The target is a MORN repeat protein.

Target sequence: MRRVREEEVEYPDDTYTLLDGDLFTGEVVEYEDGVAVELTTYHEGIAEGPRLSWNEDGQLISQGYMGRLIGAVGPWHEWDRDGNLIREIVFDEAGNIRLIREWDAHGNFSGEEKRKPYRIPRSVRTGDRGPLRWR

Starting nanobody sequence, numbered sequentially along the chain: EVQLVESGGGLVQPGGSLTLSCAASGSTRGIYQTAWYRQAPGKKRELVAGIGIFGNTLYMDSVKGRFTISRDNAKNSVYLQMNSLRAEDTAVYYCAALKFSPLFTEYWGQGTLVTVSS

Co-folded model of the target and the binder:
Amino acid sequence: MRRVREEEVEYPDDTYTLLDGDLFTGEVVEYEDGVAVELTTYHEGIAEGPRLSWNEDGQLISQGYMGRLIGAVGPWHEWDRDGNLIREIVFDEAGNIRLIREWDAHGNFSGEEKRKPYRIPRSVRTGDRGPLRWR
Amino acid sequence: EVQLVESGGGLVQPGGSLTLSCAASGSTRGIYQTAWYRQAPGKKRELVAGIGIFGNTLYMDSVKGRFTISRDNAKNSVYLQMNSLRAEDTAVYYCAALKFSPLFTEYWGQGTLVTVSS
Repeated sequence: MRRVREEEVEYPDDTYTLLDGDLFTGEVVEYEDGVAVELTTYHEGIAEGPRLSWNEDGQLISQGYMGRLIGAVGPWHEWDRDGNLIREIVFDEAGNIRLIREWDAHGNFSGEEKRKPYRIPRSVRTGDRGPLRWR
Repeated sequence: EVQLVESGGGLVQPGGSLTLSCAASGSTRGIYQTAWYRQAPGKKRELVAGIGIFGNTLYMDSVKGRFTISRDNAKNSVYLQMNSLRAEDTAVYYCAALKFSPLFTEYWGQGTLVTVSS
């Protein structure tokens, strides 16, 4: 899969991602002071697939999946600097938020918001919230 | 930061129409969805309509065919055209925008009141 820097691509109307005038397929990575801070996966110029964000120390802080022409789909996870899961946001197949769950820095469940129509995907019901290592 | 400013709420008779506007300013690149929610007294906030960056739309069943969401990218604005209004459409309407950089952030306006009363 081709990987390019964010400054190499163009977003002519906030709709499509182009590389040298062509619809881009691959990964676009944004760097800050030489450290990757965001990766977005594109297919034919549109965000589709994994999306990851890191802090300045290279630690994963956010991970989820983009649905083509939708936005975020399925479970998204966020971690603090110590690697503790602090937030899960579950999107349906149309990109609507259905569930927000939060934990404190000690791993204790601290809050939940459900939005209708409500459906919990399998990963949320199983409690699988470990960070993905995207390598 | 993204700022959302709603306008267009007011008092209208049943069967009437209103157009709500939501103007976005600030760091608007990276917004993937803008939506209207509403909250009636004593009820939970509910999604009314949403529009994605490619113009894909969705509606709650009770407003389908009566409400139309649209976007004007030149004005960074999203609109909710509400037709054939009913008493049950009375609520505070909120504009919300979803942005995913670097963390998921949900931006909300302060709301605009729509009252449908004979």

All structures and binding outcomes here are computed, not measured.

The paired replacements Leu58Phe and Phe104Asp greatly reduce predicted affinity for the target, so the starting design stays the current lead. In that design, Leu58 in CDR2 rests against target Asn96. Phe104 in CDR3 lies on target Ile89 and Phe91, while its backbone hydrogen-bonds to target Glu78 and Arg87. The variant has no reliable modelled pose. A charged aspartate probably suits the nonpolar patch poorly, but this step does not separate the two replacements.

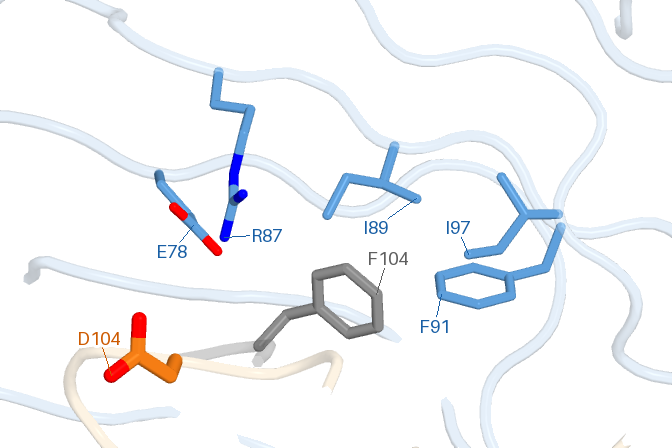
Phe104Asp is overlaid on the lead's pose, with the old side chain gray, the new one orange, and target Glu78, Arg87, Ile89 and Phe91 blue. Dashes in these pictures mark polar contacts in a single prediction; the text goes by what most predictions agree on, which may be fewer bonds.

After Tyr32Lys and Phe104Leu, the binder is expected to bind more loosely than the current lead, and neither is kept. Tyr32 in CDR1 only grazes target Met66, Ile70 and Gly71, and lysine would bring a charge to this largely nonpolar spot. Leucine keeps binder position 104 hydrophobic but gives up the flat ring. Either could contribute to the loss, and the variant cannot be placed well enough to read its contacts.

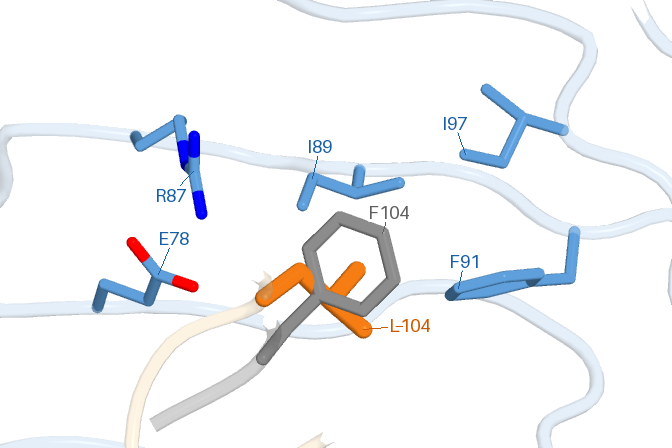
Phe104Leu is shown with target Glu78, Arg87, Ile89, Phe91 and Ile97.

Once Phe104Gln is made, the predicted interaction with the target is severely undermined, and the lead is unchanged. No dependable pose emerges. Glutamine could in principle make the same backbone hydrogen bonds as phenylalanine, so the likely problem is the side chain, a flexible polar amide in place of a ring that covers target Ile89 and Phe91.

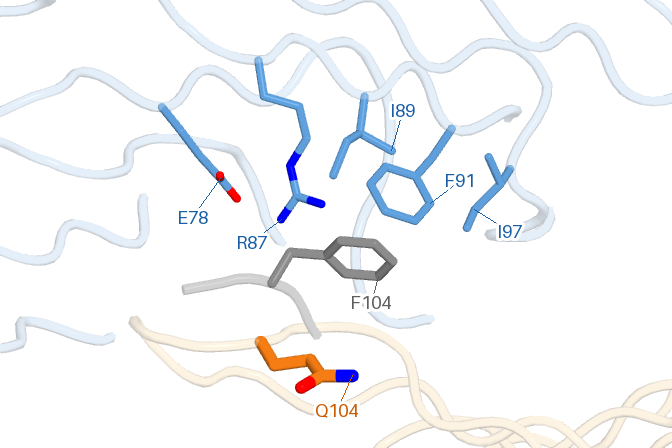
Phe104Gln is overlaid on the lead's pose beside target Glu78, Arg87, Ile89 and Phe91.

Variant Phe104Asp is modelled as a badly compromised binder relative to the current lead and is dropped. It too lacks a trustworthy pose. Aspartate is thus enough to cause a large loss without Leu58Phe. A short carboxylate is costly to bury against hydrophobic residues, and it may also be repelled by target Glu78.

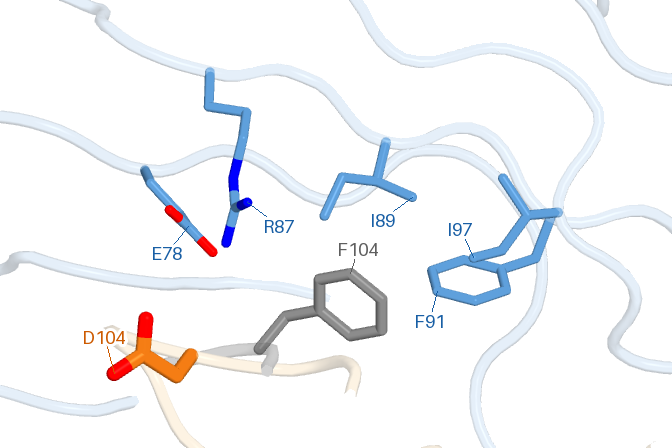
Phe104Asp alone is overlaid on the lead's pose beside target Glu78, Arg87, Ile89 and Phe91.

Computationally, the binder carrying Arg29Ile binds very unfavorably compared with the current lead, so arginine stays. Arg29 in CDR1 has no consistent target partner in the lead, and the variant's placement is uncertain. The contacts do not explain this result.

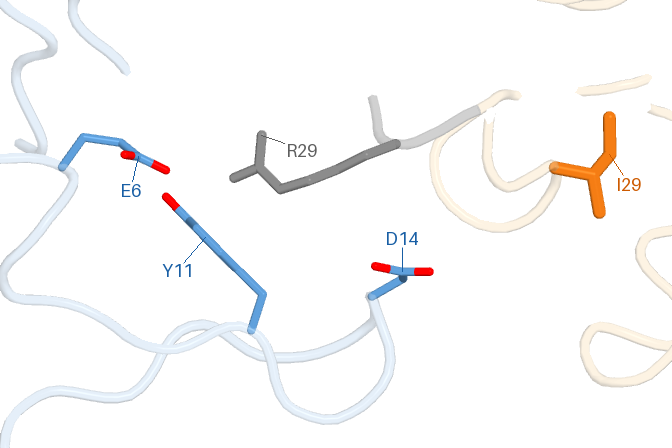
Arg29Ile is overlaid on the lead's pose near target Glu6, Tyr11 and Asp14.

The binder bearing Phe54Tyr is predicted to engage the target more tightly than the current lead does, and it takes over. Phe54 in CDR2 sits against the target loop residues Thr15 and Leu69. Tyrosine keeps both contacts, reaches target Ile46 and hydrogen-bonds to the backbone of target Ala47. The gain plausibly comes from preserving the ring while adding a hydroxyl where a polar partner is available.

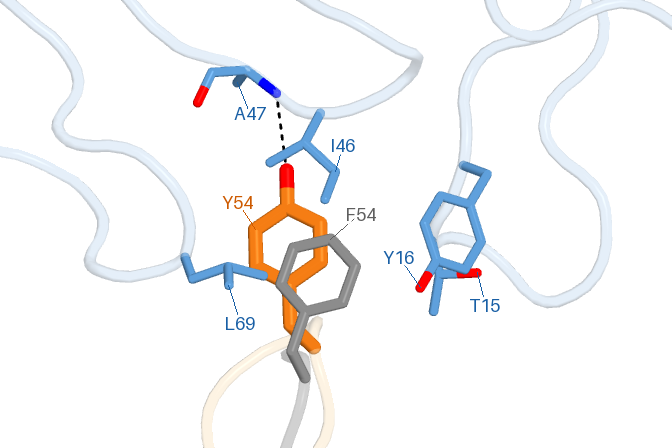
Phe54Tyr is shown with target Thr15, Tyr16, Ile46, Ala47 and Leu69.

The Gly52Asn replacement enhances predicted affinity and is carried forward. Gly52 in CDR2 makes no lasting contact, whereas asparagine hydrogen-bonds to the backbone of target Leu69 and Ile70. The pose shifts, binder Asn56 also bonds to the backbone of target Leu69, and framework Tyr37 regains the hydrogen bond to target Arg115 that it makes in the starting design. A small amide suits the exposed backbone of a loop, although some of the benefit may come from the adjusted pose.

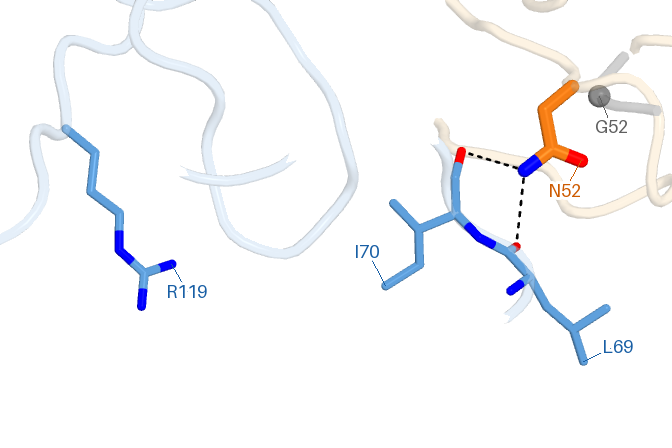
Gly52Asn is shown with target Leu69, Ile70 and Arg119.

After Tyr32Phe and Glu106Ile, the binder is expected to bind far more loosely than the current lead, and both are discarded. Binder Tyr32 lies against target Gly71, while phenylalanine only brushes target Ala72. In CDR3, Glu106 forms a salt bridge with target Arg115, and isoleucine finds no regular partner. Losing the charge pair is the likelier cause, though neither replacement is tested alone.

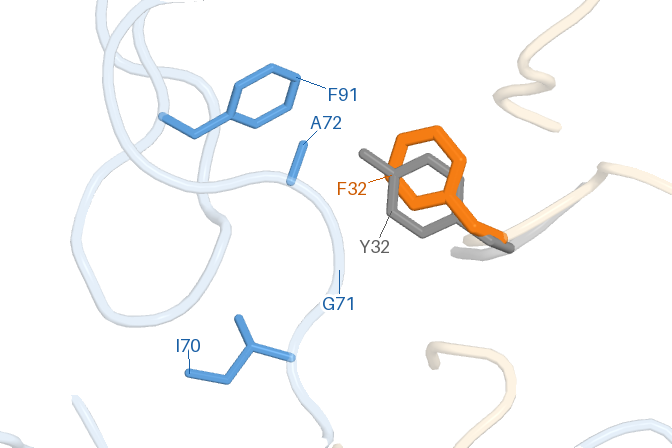
Tyr32Phe is shown with target Ile70, Gly71, Ala72 and Phe91.

Once Leu58Val is made, the predicted interaction is preserved at about the level of the current lead, which keeps its leucine. The shorter valine only just reaches target Asn96, against which leucine rests. Nonpolar contact with this polar target residue seems to contribute little.

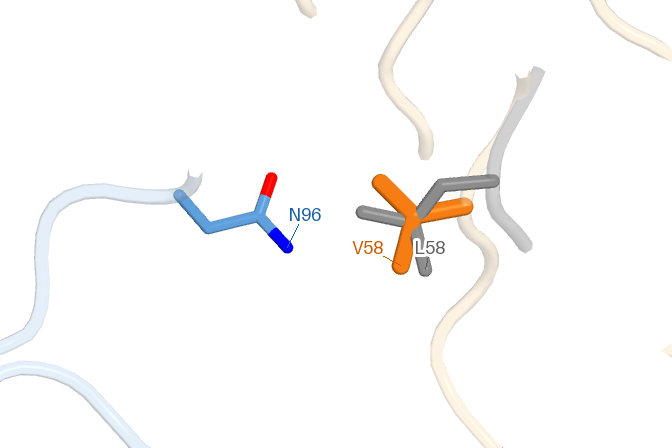
Leu58Val is shown with target Asn96.

The variant with Phe100Trp and Phe104Glu is modelled as a much weaker binder than the current lead and is set aside. In the lead's CDR3, Phe100 lies against target Arg51 and Trp76, and Phe104 now nestles among target Ala72, Trp76, Ile89 and Phe91. The variant gives no reliable pose. Glutamate probably fails at position 104 much as aspartate and glutamine do, which leaves the effect of the bulkier tryptophan unknown.

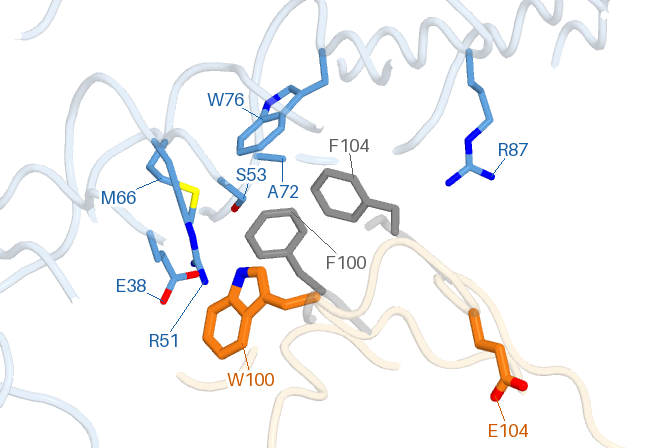
Phe100Trp and Phe104Glu are overlaid on the lead's pose among target Arg51, Ser53, Ala72, Trp76 and Arg87.

Computationally, the binder carrying Leu58Asn binds favorably compared with the current lead and replaces it. Where leucine simply leans on target Asn96, asparagine hydrogen-bonds to it and also contacts target Ala94. Elsewhere, framework Leu47 gains a backbone-to-backbone hydrogen bond with target Lys116. Together with the neutral valine result, this suggests that binder position 58 benefits more from a matching polar group than from hydrophobic bulk.

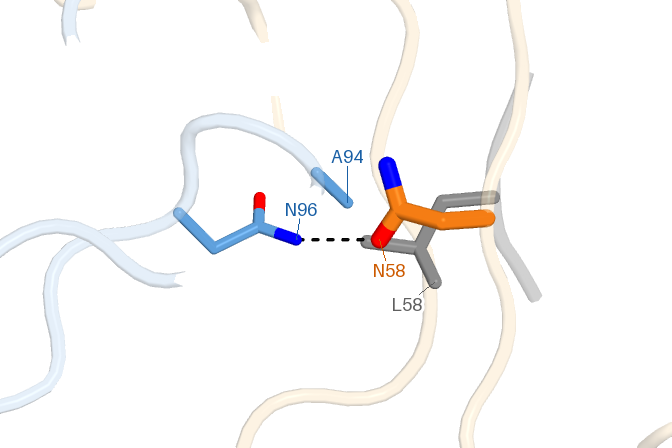
Leu58Asn is shown with target Ala94 and Asn96.

The binder bearing Asn52Met is predicted to engage the target less tightly than the current lead does, so asparagine stays. Methionine lies against target Ile70 and Gly95 but gives up the hydrogen bonds to the backbone of target Leu69 and Ile70. The bond between binder Leu47 and target Lys116 also disappears. Filling this space apparently does not make up for the lost polar contacts.

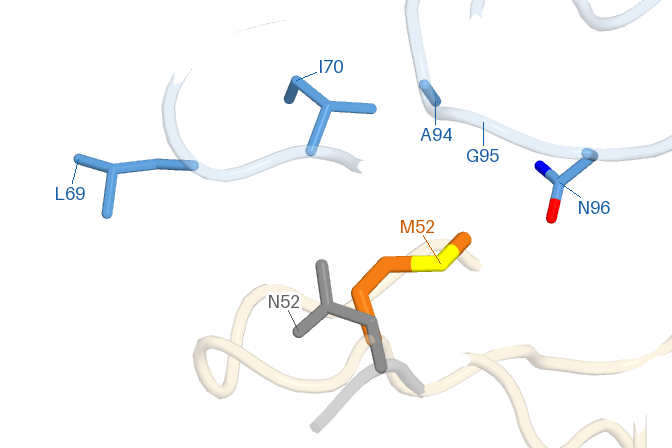
Asn52Met is shown with target Leu69, Ile70, Ala94, Gly95 and Asn96.

The Leu103Ile replacement is roughly neutral for predicted affinity and is not adopted. Leu103 in CDR3 touches target Ile61 and Glu78, and isoleucine retains only the Glu78 contact. Meanwhile, binder Gln33 gains a hydrogen bond to the backbone of target Gly95, and the backbone of binder Pro102 gains one to target Ser53. These may offset the packing lost with the differently branched side chain.

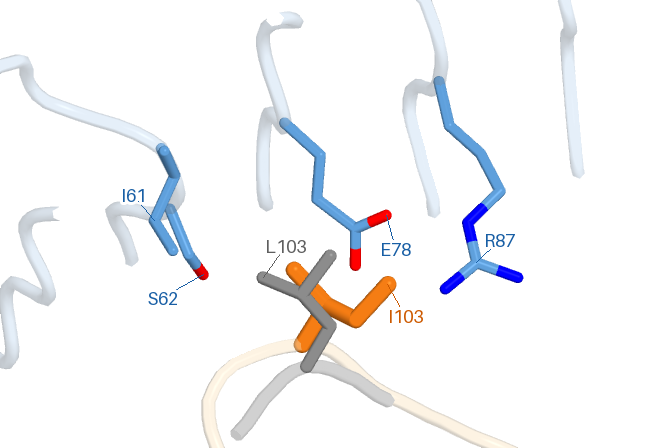
Leu103Ile is shown with target Ile61, Ser62, Glu78 and Arg87.

After Tyr54Ile, the binder is expected to bind much more loosely, and the current lead stands. In this lead, Tyr54 spans target Thr15, Leu69 and Ile70, whereas isoleucine reaches only Leu69. The earlier hydrogen bond to target Ala47 is already absent, so the loss more likely reflects the broad ring's ability to bridge target loops, which a compact aliphatic side chain cannot match.

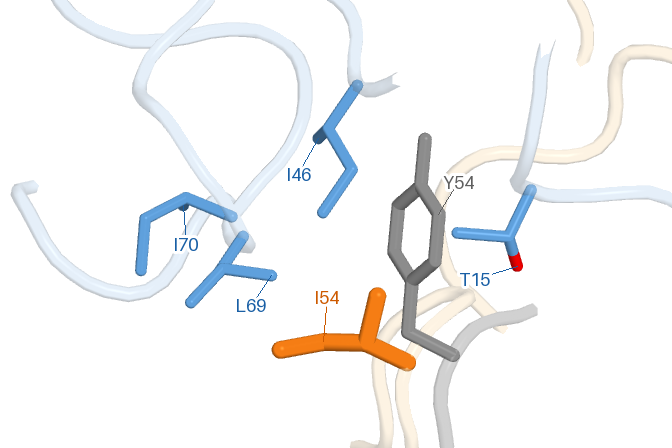
Tyr54Ile is shown with target Thr15, Ile46, Leu69 and Ile70.

Once Gly50Ser is made, the modelled interaction remains about as strong as in the current lead, and glycine is retained. Gly50 in CDR2 scarcely meets target Asn96. Serine hydrogen-bonds to it, but binder Asn58 loses its own bond to the same residue. This looks like an exchange of partners with no net benefit, even though binder Gln33 also picks up a bond to the backbone of target Gly95.

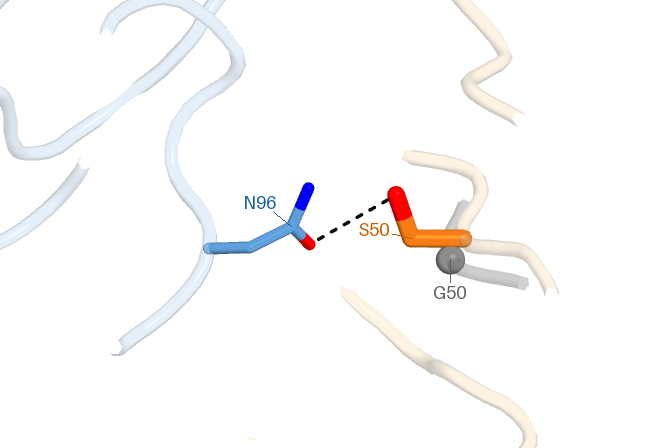
Gly50Ser is shown with target Asn96.

Variant Tyr32Leu is predicted to be an improved binder and becomes the current lead. Tyrosine rests on target Gly71, while leucine makes no persistent target contact in this model. Packing against target Ile97 passes from binder Leu98 to binder Glu106. The contacts offer no clear explanation for the gain, though a smaller CDR1 side chain might let CDR3 settle differently.

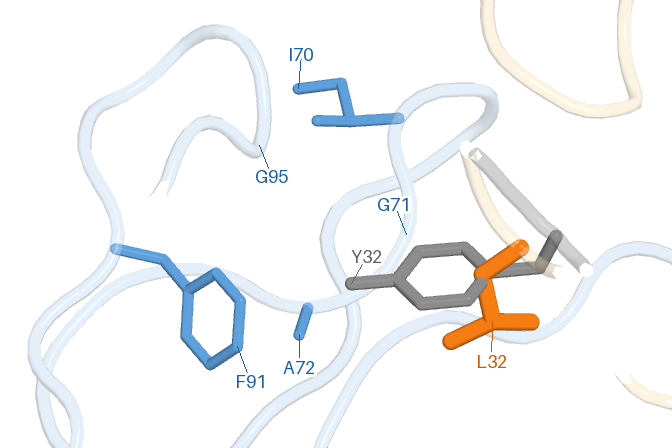
Tyr32Leu is shown with target Ile70, Gly71, Ala72, Phe91 and Gly95.

Computationally, the binder carrying Phe100Tyr and Pro102Gly binds favorably compared with the current lead, and both replacements are kept. Tyr100 preserves the ring's contacts with target Arg51 and Trp76 and adds hydrogen bonds to target Ser53 and Ser62. Binder Pro102 only skims target Ser53, Ile61 and Ser62, as does glycine, which also brushes target Glu38. The hydroxyl appears well matched to the serines, and glycine may give CDR3 freedom to position it, but the credit cannot be divided between them.

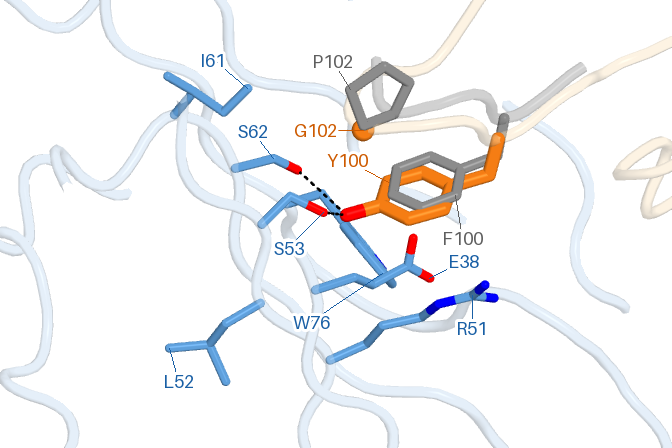
Phe100Tyr and Pro102Gly are shown with target Glu38, Arg51, Ser53, Ile61, Ser62 and Trp76.

This lead is the best design overall and is predicted to bind far better than the start. It carries Tyr32Leu, Gly52Asn, Phe54Tyr, Leu58Asn, Phe100Tyr and Pro102Gly, and its interface is modelled with confidence. In that model, binder Arg29 forms a salt bridge with target Asp14 and binder Leu32 lies against target Met66, which may bear on the unexplained outcomes at those positions.

Final sequence: EVQLVESGGGLVQPGGSLTLSCAASGSTRGILQTAWYRQAPGKKRELVAGINIYGNTNYMDSVKGRFTISRDNAKNSVYLQMNSLRAEDTAVYYCAALKYSGLFTEYWGQGTLVTVSS

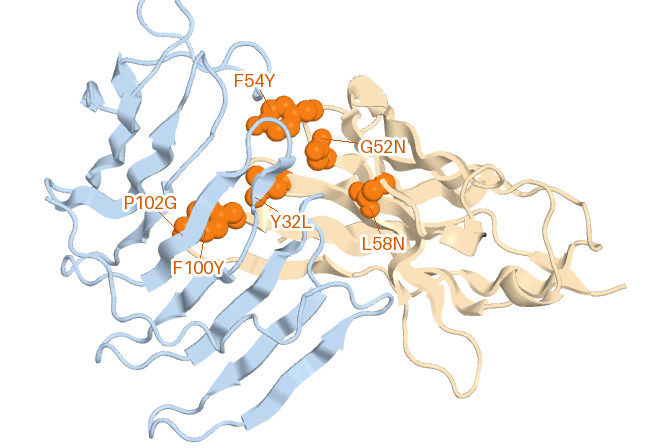
The final complex is shown with the target pale blue, the binder pale orange, and side chains that differ from the start as orange spheres.

Against this target, the predictions favor a CDR3 that lays aromatic rings on the strands. Binder position 104 is best served by phenylalanine, with its ring among target Ala72, Trp76, Ile89 and Phe91 and its backbone bonded to target Glu78 and Arg87. Tyr100, tested together with Gly102, combines ring packing with hydrogen bonds to the target's serines. Binder position 103 accepts leucine or isoleucine, while Glu106 and framework Tyr37 hold target Arg115.

Along the target's loops, the predictions favor tyrosine at binder position 54 and small amides nearby: Asn52 and Asn56 for the backbone around target Leu69, and Asn58 for target Asn96. In CDR1, they favor keeping Arg29 and using leucine rather than tyrosine at position 32.

They argue against polar or acidic side chains at binder position 104, isoleucine at 29 or 54, methionine at 52, and probably the removal of the charge at 106. An added hydrogen bond that displaces an existing one, as at binder position 50, brings no predicted advantage.